# Editing a nanobody against Helicobacter CheW

Target, chemotaxis protein CheW: MNEQLKEVFDKQQNKKPTGEGVGFDEETLQVISFDVGSEEFAVPILNVKEIVKPIDYTRVPGTPNYVMGVFSLRGSIFPLINLRLRFGLSAIKQDQDTRYLVVYHKDEVVGFVIDKLNEAVRINYSDIDPVPDTISESEELMQGIGKREDRLITILRVENLLKRVF

Starting nanobody, numbered sequentially along the chain: QVQLQESGGGLVQAGGSLRLSCAASGTIDSINAMGWYRQAPGKQREWVAGITSLGATVYADFVKGRFTISRDNAKNTVFLQMNSLKPEDTAVYYCNRGGGYRPSGGEPWGKGTQVTVSS

Predicted starting complex, target first:
Amino acid sequence: MNEQLKEVFDKQQNKKPTGEGVGFDEETLQVISFDVGSEEFAVPILNVKEIVKPIDYTRVPGTPNYVMGVFSLRGSIFPLINLRLRFGLSAIKQDQDTRYLVVYHKDEVVGFVIDKLNEAVRINYSDIDPVPDTISESEELMQGIGKREDRLITILRVENLLKRVF
Amino acid sequence: QVQLQESGGGLVQAGGSLRLSCAASGTIDSINAMGWYRQAPGKQREWVAGITSLGATVYADFVKGRFTISRDNAKNTVFLQMNSLKPEDTAVYYCNRGGGYRPSGGEPWGKGTQVTVSS
Repeated sequence: MNEQLKEVFDKQQNKKPTGEGVGFDEETLQVISFDVGSEEFAVPILNVKEIVKPIDYTRVPGTPNYVMGVFSLRGSIFPLINLRLRFGLSAIKQDQDTRYLVVYHKDEVVGFVIDKLNEAVRINYSDIDPVPDTISESEELMQGIGKREDRLITILRVENLLKRVF
Repeated sequence: QVQLQESGGGLVQAGGSLRLSCAASGTIDSINAMGWYRQAPGKQREWVAGITSLGATVYADFVKGRFTISRDNAKNTVFLQMNSLKPEDTAVYYCNRGGGYRPSGGEPWGKGTQVTVSS
């Protein structure tokens, strides 16, 4: 577990949920929360390979503008995607909060540029409003909307997010 | 900086409808996620509805399917269709960025638009 991912887990262990139901032992989804623009997004923690600070990447010509290029991580090369551009937001200059979120599904691995890493969050499935993946192309990227405390968190559907890189 | 301008409020009888608009103008940032909020006299501002950047809509329980948030990206405008209005819906209505229970874009509140529902 890399240092950035460990930090996320350490933050979660210091934020014990309160008011969770006595006798409710169960169906929760654990996600890694992050910011892109003015919104909070998340991916299931089981799809997170690692989280790293920005590293050099190589531009690949002829790709969509949201594809920044490829980067090397411990001898493997992965695509790097600008999530702001992928979601139709304006690009911003990277800063000290910028992270690469490395996500996988099956054999596909992709790095995503995020504005800021938050923490791991446990959300009851009963607090997730599902979004069916057949409604519209933009809605295919959403697994659901998580409601936790005073936060609305868009939970991304990783398989569809990775499928559309190419 | 983004400037937010609410409009479409007014006086309406109970059971009636109003459509509020929130126009965004100004700087480079796009307005993909937006929320509607309201503040009745003597009460705290409360979240009413949100629309996320990917198009999902979420609503406060007290609107009970009476309100619908929508967005026209070509006009940089977010709407709140309010049907079956009740006197308890009387408030100043505001829009802001982020779509969640609290605004997350850092923009100051606009002037809002008054909605008054008579019995």

All structures and binding outcomes here are computed predictions, not measurements.

## The CDR2 and CDR3 loops

What does S53R, in the binder's CDR2, do to affinity for the target?

Prediction: Lowers it sharply. Binder S53 hydrogen-bonds to target E39 through both backbone and side chain. Arginine might seem a natural partner for glutamate, but this variant finds no reliable binding position. The starting design remains the parent sequence.

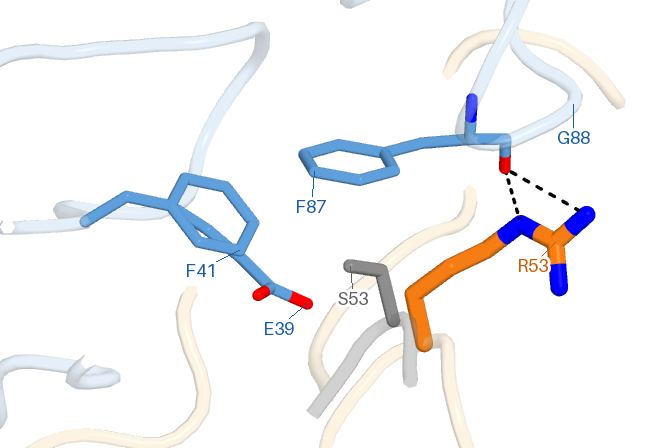
S53R beside target E39, F41, F87 and G88, with the old side chain gray, the new one orange and target residues blue. These views use one predicted model apiece and draw its polar contacts as dashes; the text counts only contacts that most of the models share.

Does P103T, in CDR3, undermine what the parent sequence does well?

Prediction: Yes, severely. Binder P103 makes no lasting contact with the target, yet the variant cannot be placed with confidence. Contacts do not explain this; proline's rigid ring may help shape the loop.

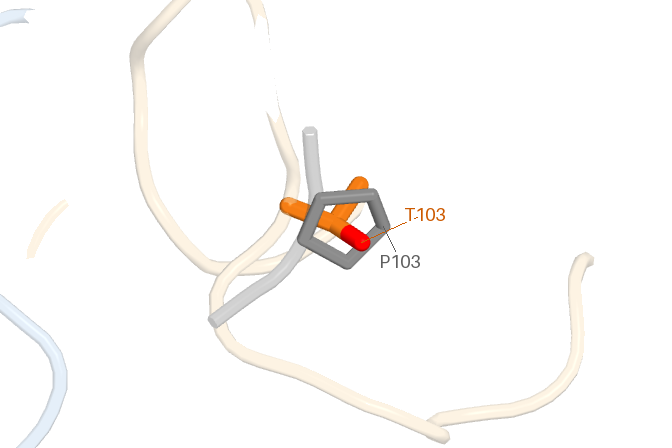
P103T, with no target residue near enough to be drawn.

Could L54P, in CDR2, cost the binder some of its grip?

Prediction: Yes, the grip loosens greatly. Binder L54 nestles against target F41, F87 and M142, a hydrophobic patch well suited to leucine. With proline, no dependable complex emerges, probably because it reaches less far and constrains the backbone.

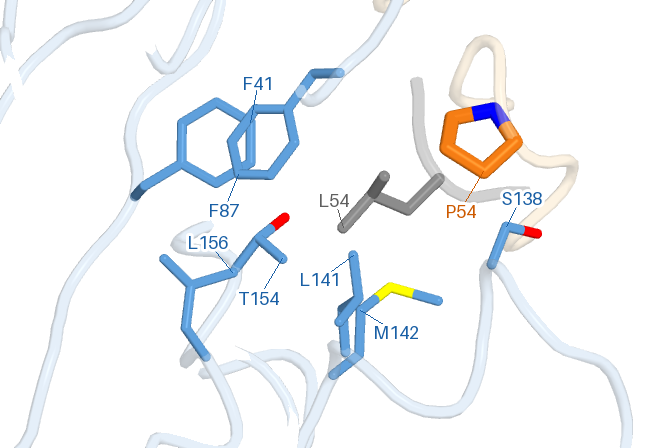
L54P overlaid on the earlier design's pose, near target F41, F87 and M142.

What do T52V and S53R in CDR2, together with Y101R in CDR3, do to affinity?

Prediction: They raise it, and this variant becomes the parent sequence. Where binder T52 only grazed the target, V52 lays its nonpolar side chain against target I145 and L152. Binder R53 keeps the backbone bond to target E39, hydrogen-bonds to the backbone of F87 and G88, and rests on L89. Binder Y101 lay against target D150, R151 and L152; R101 concentrates on D150, with a salt bridge and a backbone-to-backbone hydrogen bond.

Elsewhere, binder A33 gains a backbone bond to target E39, while binder S104 loses its bond to target S38. No single edit can take the credit, and since S53R alone fares badly, its value appears to depend on its companions.

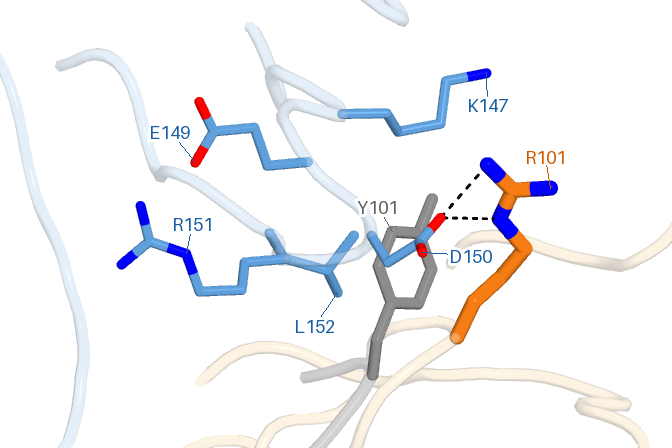
Y101R near target K147, E149, D150, R151 and L152.

## The CDR2 flank and CDR1

Do G55Q and V58T in CDR2, with S104A in CDR3, undermine the parent sequence's strengths?

Prediction: Yes, they do. Binder Q55 only skims target E139 and M142, as glycine did, and A104 loses serine's faint contact with target S38. Binder T58 hydrogen-bonds to target D129 and still touches L152, but gives up valine's contact with I145. Binder L54 also slips off target F41, and binder A33 loses its bond to target E39. Poorer hydrophobic packing may outweigh the new bond, though the edits cannot be separated.

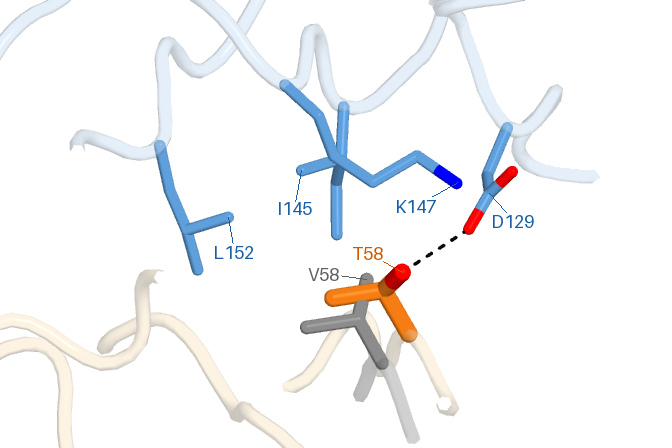
V58T near target D129, I145, K147 and L152.

Could V58A alone weaken the binder's grip?

Prediction: Yes, considerably. Binder V58 leans on target I145 and L152, and the alanine variant has no trustworthy docked arrangement. In this parent sequence, the smaller side chain may be unable to maintain that hydrophobic contact.

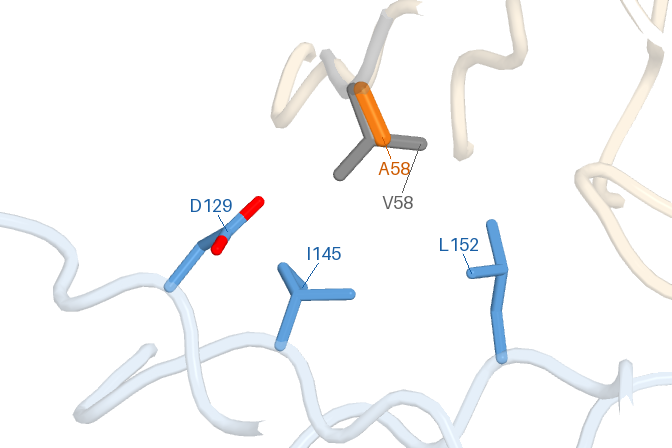
V58A overlaid on the earlier design's pose, near target D129, I145 and L152.

What does A33V, in CDR1, do to affinity?

Prediction: Lowers it steeply. Binder A33 sits against target E39 and hydrogen-bonds to it through the backbone. The valine variant settles into no convincing complex, suggesting that a branched side chain crowds this close approach.

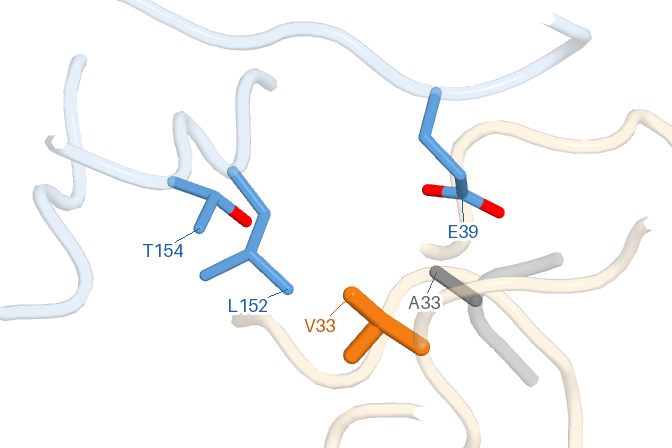
A33V near target E39, L152 and T154.

## CDR3 and target D150

Does R102S undermine what the parent sequence achieves?

Prediction: Yes, badly. Binder R102 lies against target D150 and shares a backbone-to-backbone hydrogen bond with it. Serine still touches and hydrogen-bonds to D150, but the backbone pairing disappears, the binder shifts, and its N32 leaves target E39. Arginine's length and positive charge may help seat CDR3 on this acidic loop.

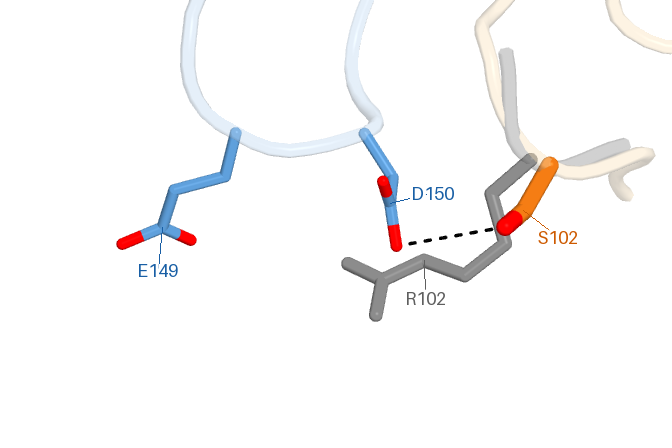
R102S beside target E149 and D150.

Could R101F cost the binder some of its hold?

Prediction: Yes, much of it. Binder F101 rests on target E149 and D150 but has neither arginine's salt bridge nor its backbone bond. Binder R53 also trades its bonds to target F87 and G88 for a salt bridge with E39. A nonpolar ring seems a poor partner for these acidic residues.

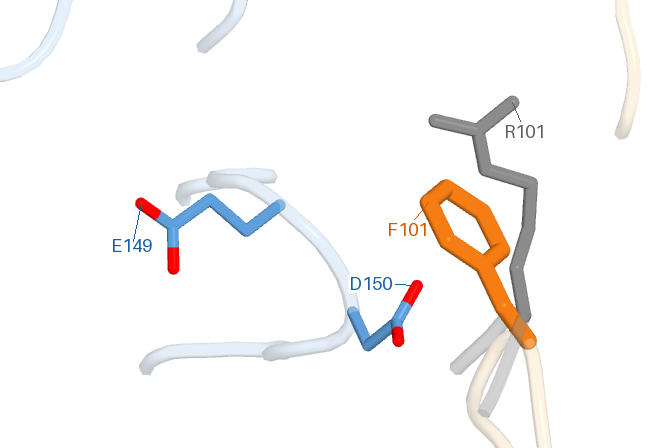
R101F beside target E149 and D150.

What does R101A do to affinity?

Prediction: Lowers it, though less than phenylalanine does. Binder A101 keeps the backbone bond and contact with target D150 but cannot form the salt bridge, and binder R53 loses touch with target L89. The comparison suggests that backbone pairing and positive charge both contribute at position 101.

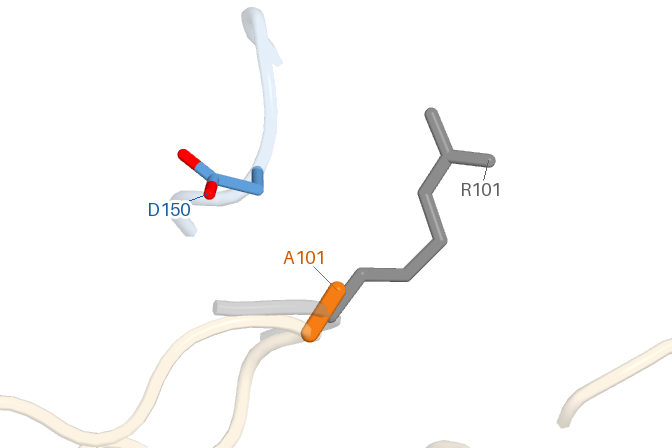
R101A beside target D150.

## The surface around target I145 and the edge at S38

Does A56G, in CDR2, undermine the parent sequence's fit?

Prediction: No, it builds on it, and the variant becomes the parent sequence. Binder A56 presses against target M142 and I145, whereas glycine only brushes them. Binder R102 also loses its backbone bond to target D150. These losses do not explain the gain; glycine may let CDR2 adopt a more comfortable shape.

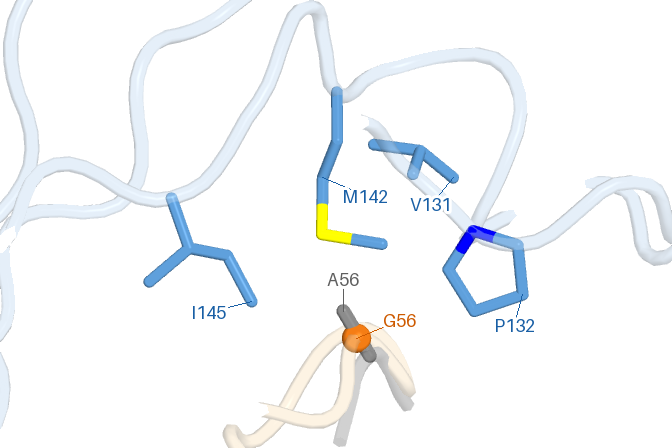
A56G near target V131, P132, M142 and I145.

Could N32K, in CDR1, loosen the grip?

Prediction: No, the grip stays about as before, and the parent sequence is retained. Binder N32 only lightly meets target S38, E39 and L89, and lysine finds no consistent partner. Binder R53 gains a salt bridge with target E39 but loses its bond to F87, while binder A33 loses its bond to target E39. These changes may roughly cancel.

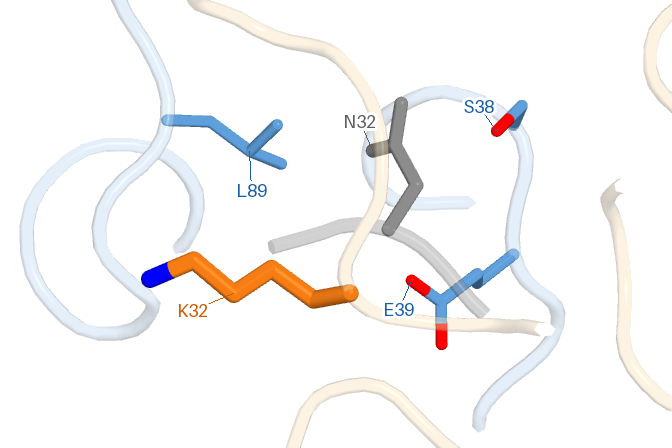
N32K near target S38, E39 and L89.

What does V58M do to affinity?

Prediction: Lowers it markedly. Binder M58 keeps valine's contacts with target D129, I145 and L152 and adds K147, so the contacts alone do not account for the decline. The longer side chain may hold this part of the binder too far from the target.

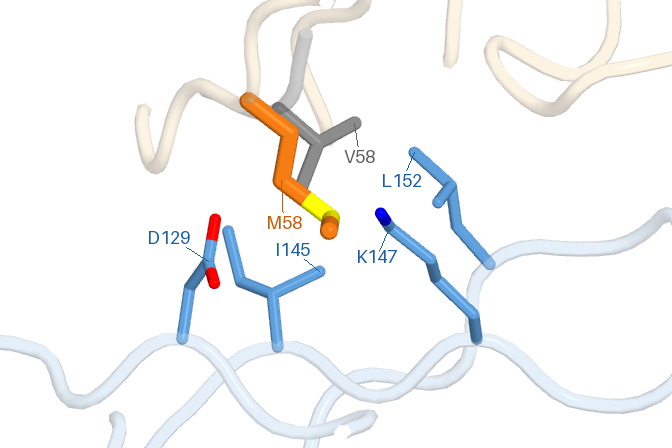
V58M among target D129, I145, K147 and L152.

Does V58A, now alongside G56, undermine what the parent sequence does well?

Prediction: No, it improves on it, and this variant becomes the parent sequence. Binder A58 retains valine's contacts with target D129, I145 and L152 and also meets K147. The backbone of binder Y59 now hydrogen-bonds to target D129 and K147, and binder framework residue W47 settles against K147, although binder L54 loses a backbone bond to target S138.

A smaller side chain appears to allow a closer approach. The earlier V58A variant differs only in having alanine at 56, so the predicted benefit depends on G56.

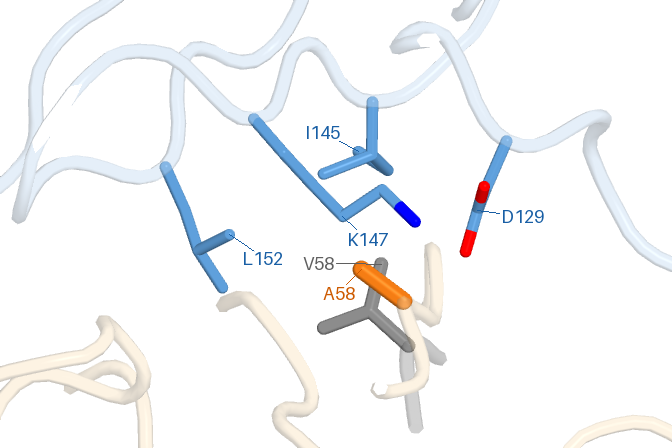
V58A among target D129, I145, K147 and L152.

## Contacts across the three loops

Could T57M and Y59Q in CDR2, with R101M in CDR3, cost the binder some grip?

Prediction: Yes, a great deal. Binder M57 is as peripheral as threonine, and no longer brushes target P130 or P132. Binder Q59 keeps the backbone bond to target K147 but loses the one to D129. Binder M101 preserves the backbone pairing with target D150 without arginine's charge, and binder V52 comes away from target L152. Any of the three edits could be responsible.

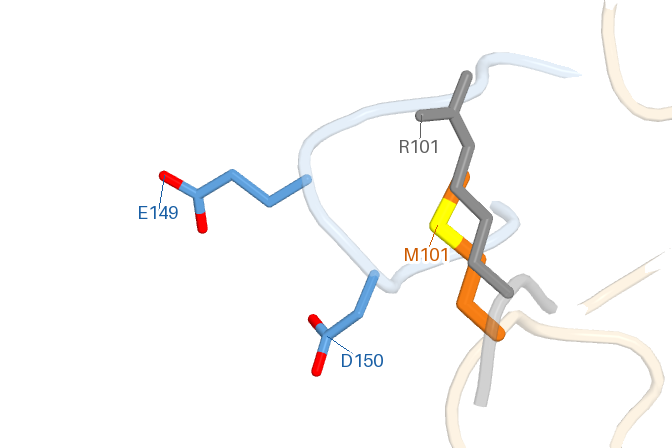
R101M beside target E149 and D150.

What does A33G do to affinity?

Prediction: Lowers it. Binder G33 keeps the backbone bond to target E39 but lacks the methyl group that rested against it. Taken with A33V, this suggests that alanine is large enough to make contact and small enough to fit.

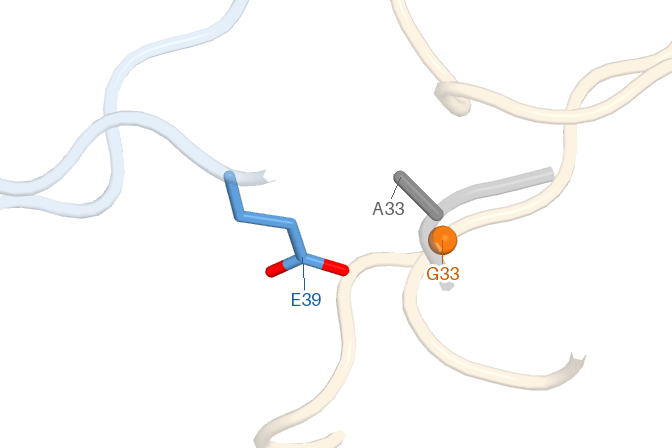
A33G beside target E39.

Does A58K undermine the parent sequence's interface?

Prediction: Yes, heavily. Binder K58 keeps alanine's contacts, forms a salt bridge with target D129 and hydrogen-bonds to the backbone of D127. However, binder Y59 loses its backbone bonds to target D129 and K147. As with methionine, a long side chain probably prevents a close approach, and the charge pairing does not compensate.

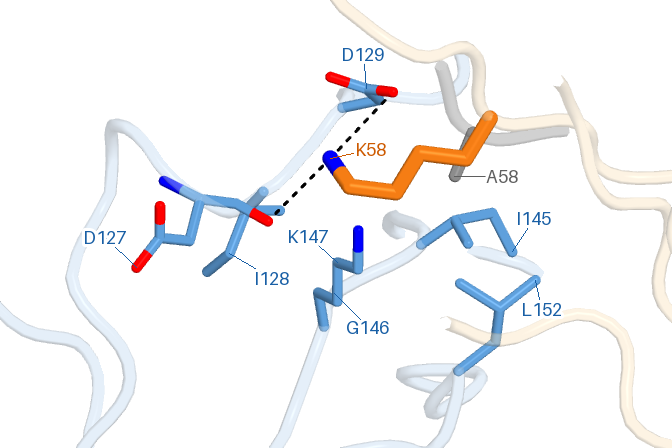
A58K near target D127, D129, I145, K147 and L152.

Could N32R in CDR1, with R53S and L54T in CDR2, weaken the grip?

Prediction: Yes, drastically. In the parent sequence, binder N32 hydrogen-bonds to target S38, binder R53 links target E39, F87, G88 and L89, and binder L54 covers target F41, F87 and M142. With all three replaced, no credible complex is found. Shortening both CDR2 side chains plausibly removes an anchor, but the individual effects are unresolved.

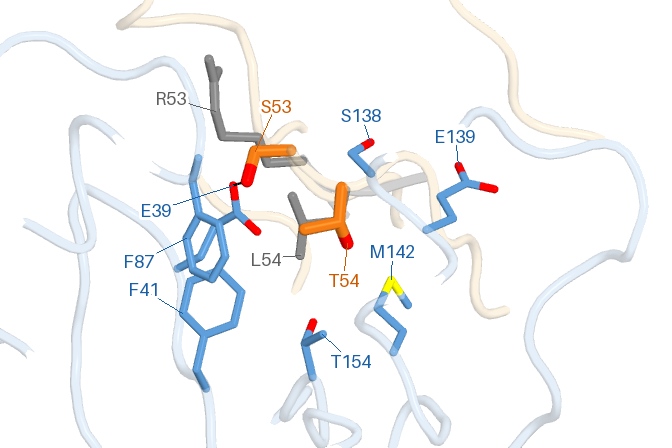
L54T and R53S near target E39, F41, F87 and M142.

## What CheW wants from a binder

The best design carries T52V, S53R, A56G, V58A and Y101R. It is predicted to bind far better than the starting nanobody, with a confidently modelled interface.

Final sequence: QVQLQESGGGLVQAGGSLRLSCAASGTIDSINAMGWYRQAPGKQREWVAGIVRLGGTAYADFVKGRFTISRDNAKNTVFLQMNSLKPEDTAVYYCNRGGGRRPSGGEPWGKGTQVTVSS

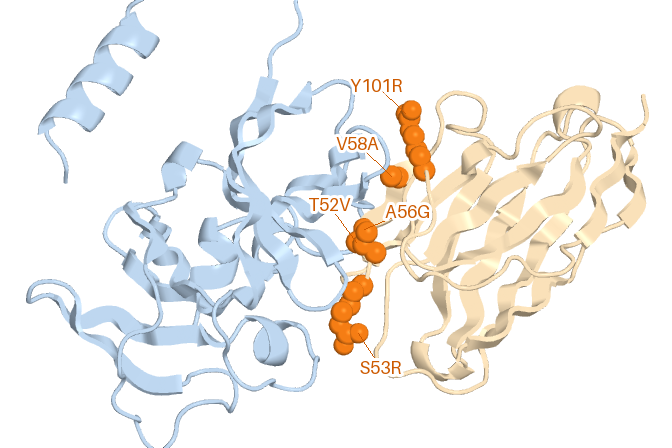
The final complex, with the target pale blue, the binder pale orange and side chains that differ from the start as orange spheres.

The predictions favor a hydrophobic core in CDR2, with binder L54 against target F41, F87 and M142, and binder V52 against target I145 and L152. Binder R53 extends this to the target backbone at F87 and G88, but is favored only in the company of V52 and R101.

They favor small side chains where the chains come close. Binder position 33 prefers alanine beside target E39. Glycine at 56 together with alanine at 58 appears to let the backbone of binder Y59 reach target D129 and K147. Nearby, binder W47 rests on target K147, and binder K64 forms a salt bridge with target D129, despite lying close to the like charge of K147.

In CDR3, they favor arginines at 101 and 102 facing target D150, with backbone pairing at 101, followed by proline at 103. Binder position 32 seems more forgiving, accepting asparagine or lysine.

The predictions argue against proline at binder position 54, valine or glycine at 33, long side chains at 58, phenylalanine or alanine at 101, serine at 102 and threonine at 103. They also caution against making S53R or V58A without the edits that support them.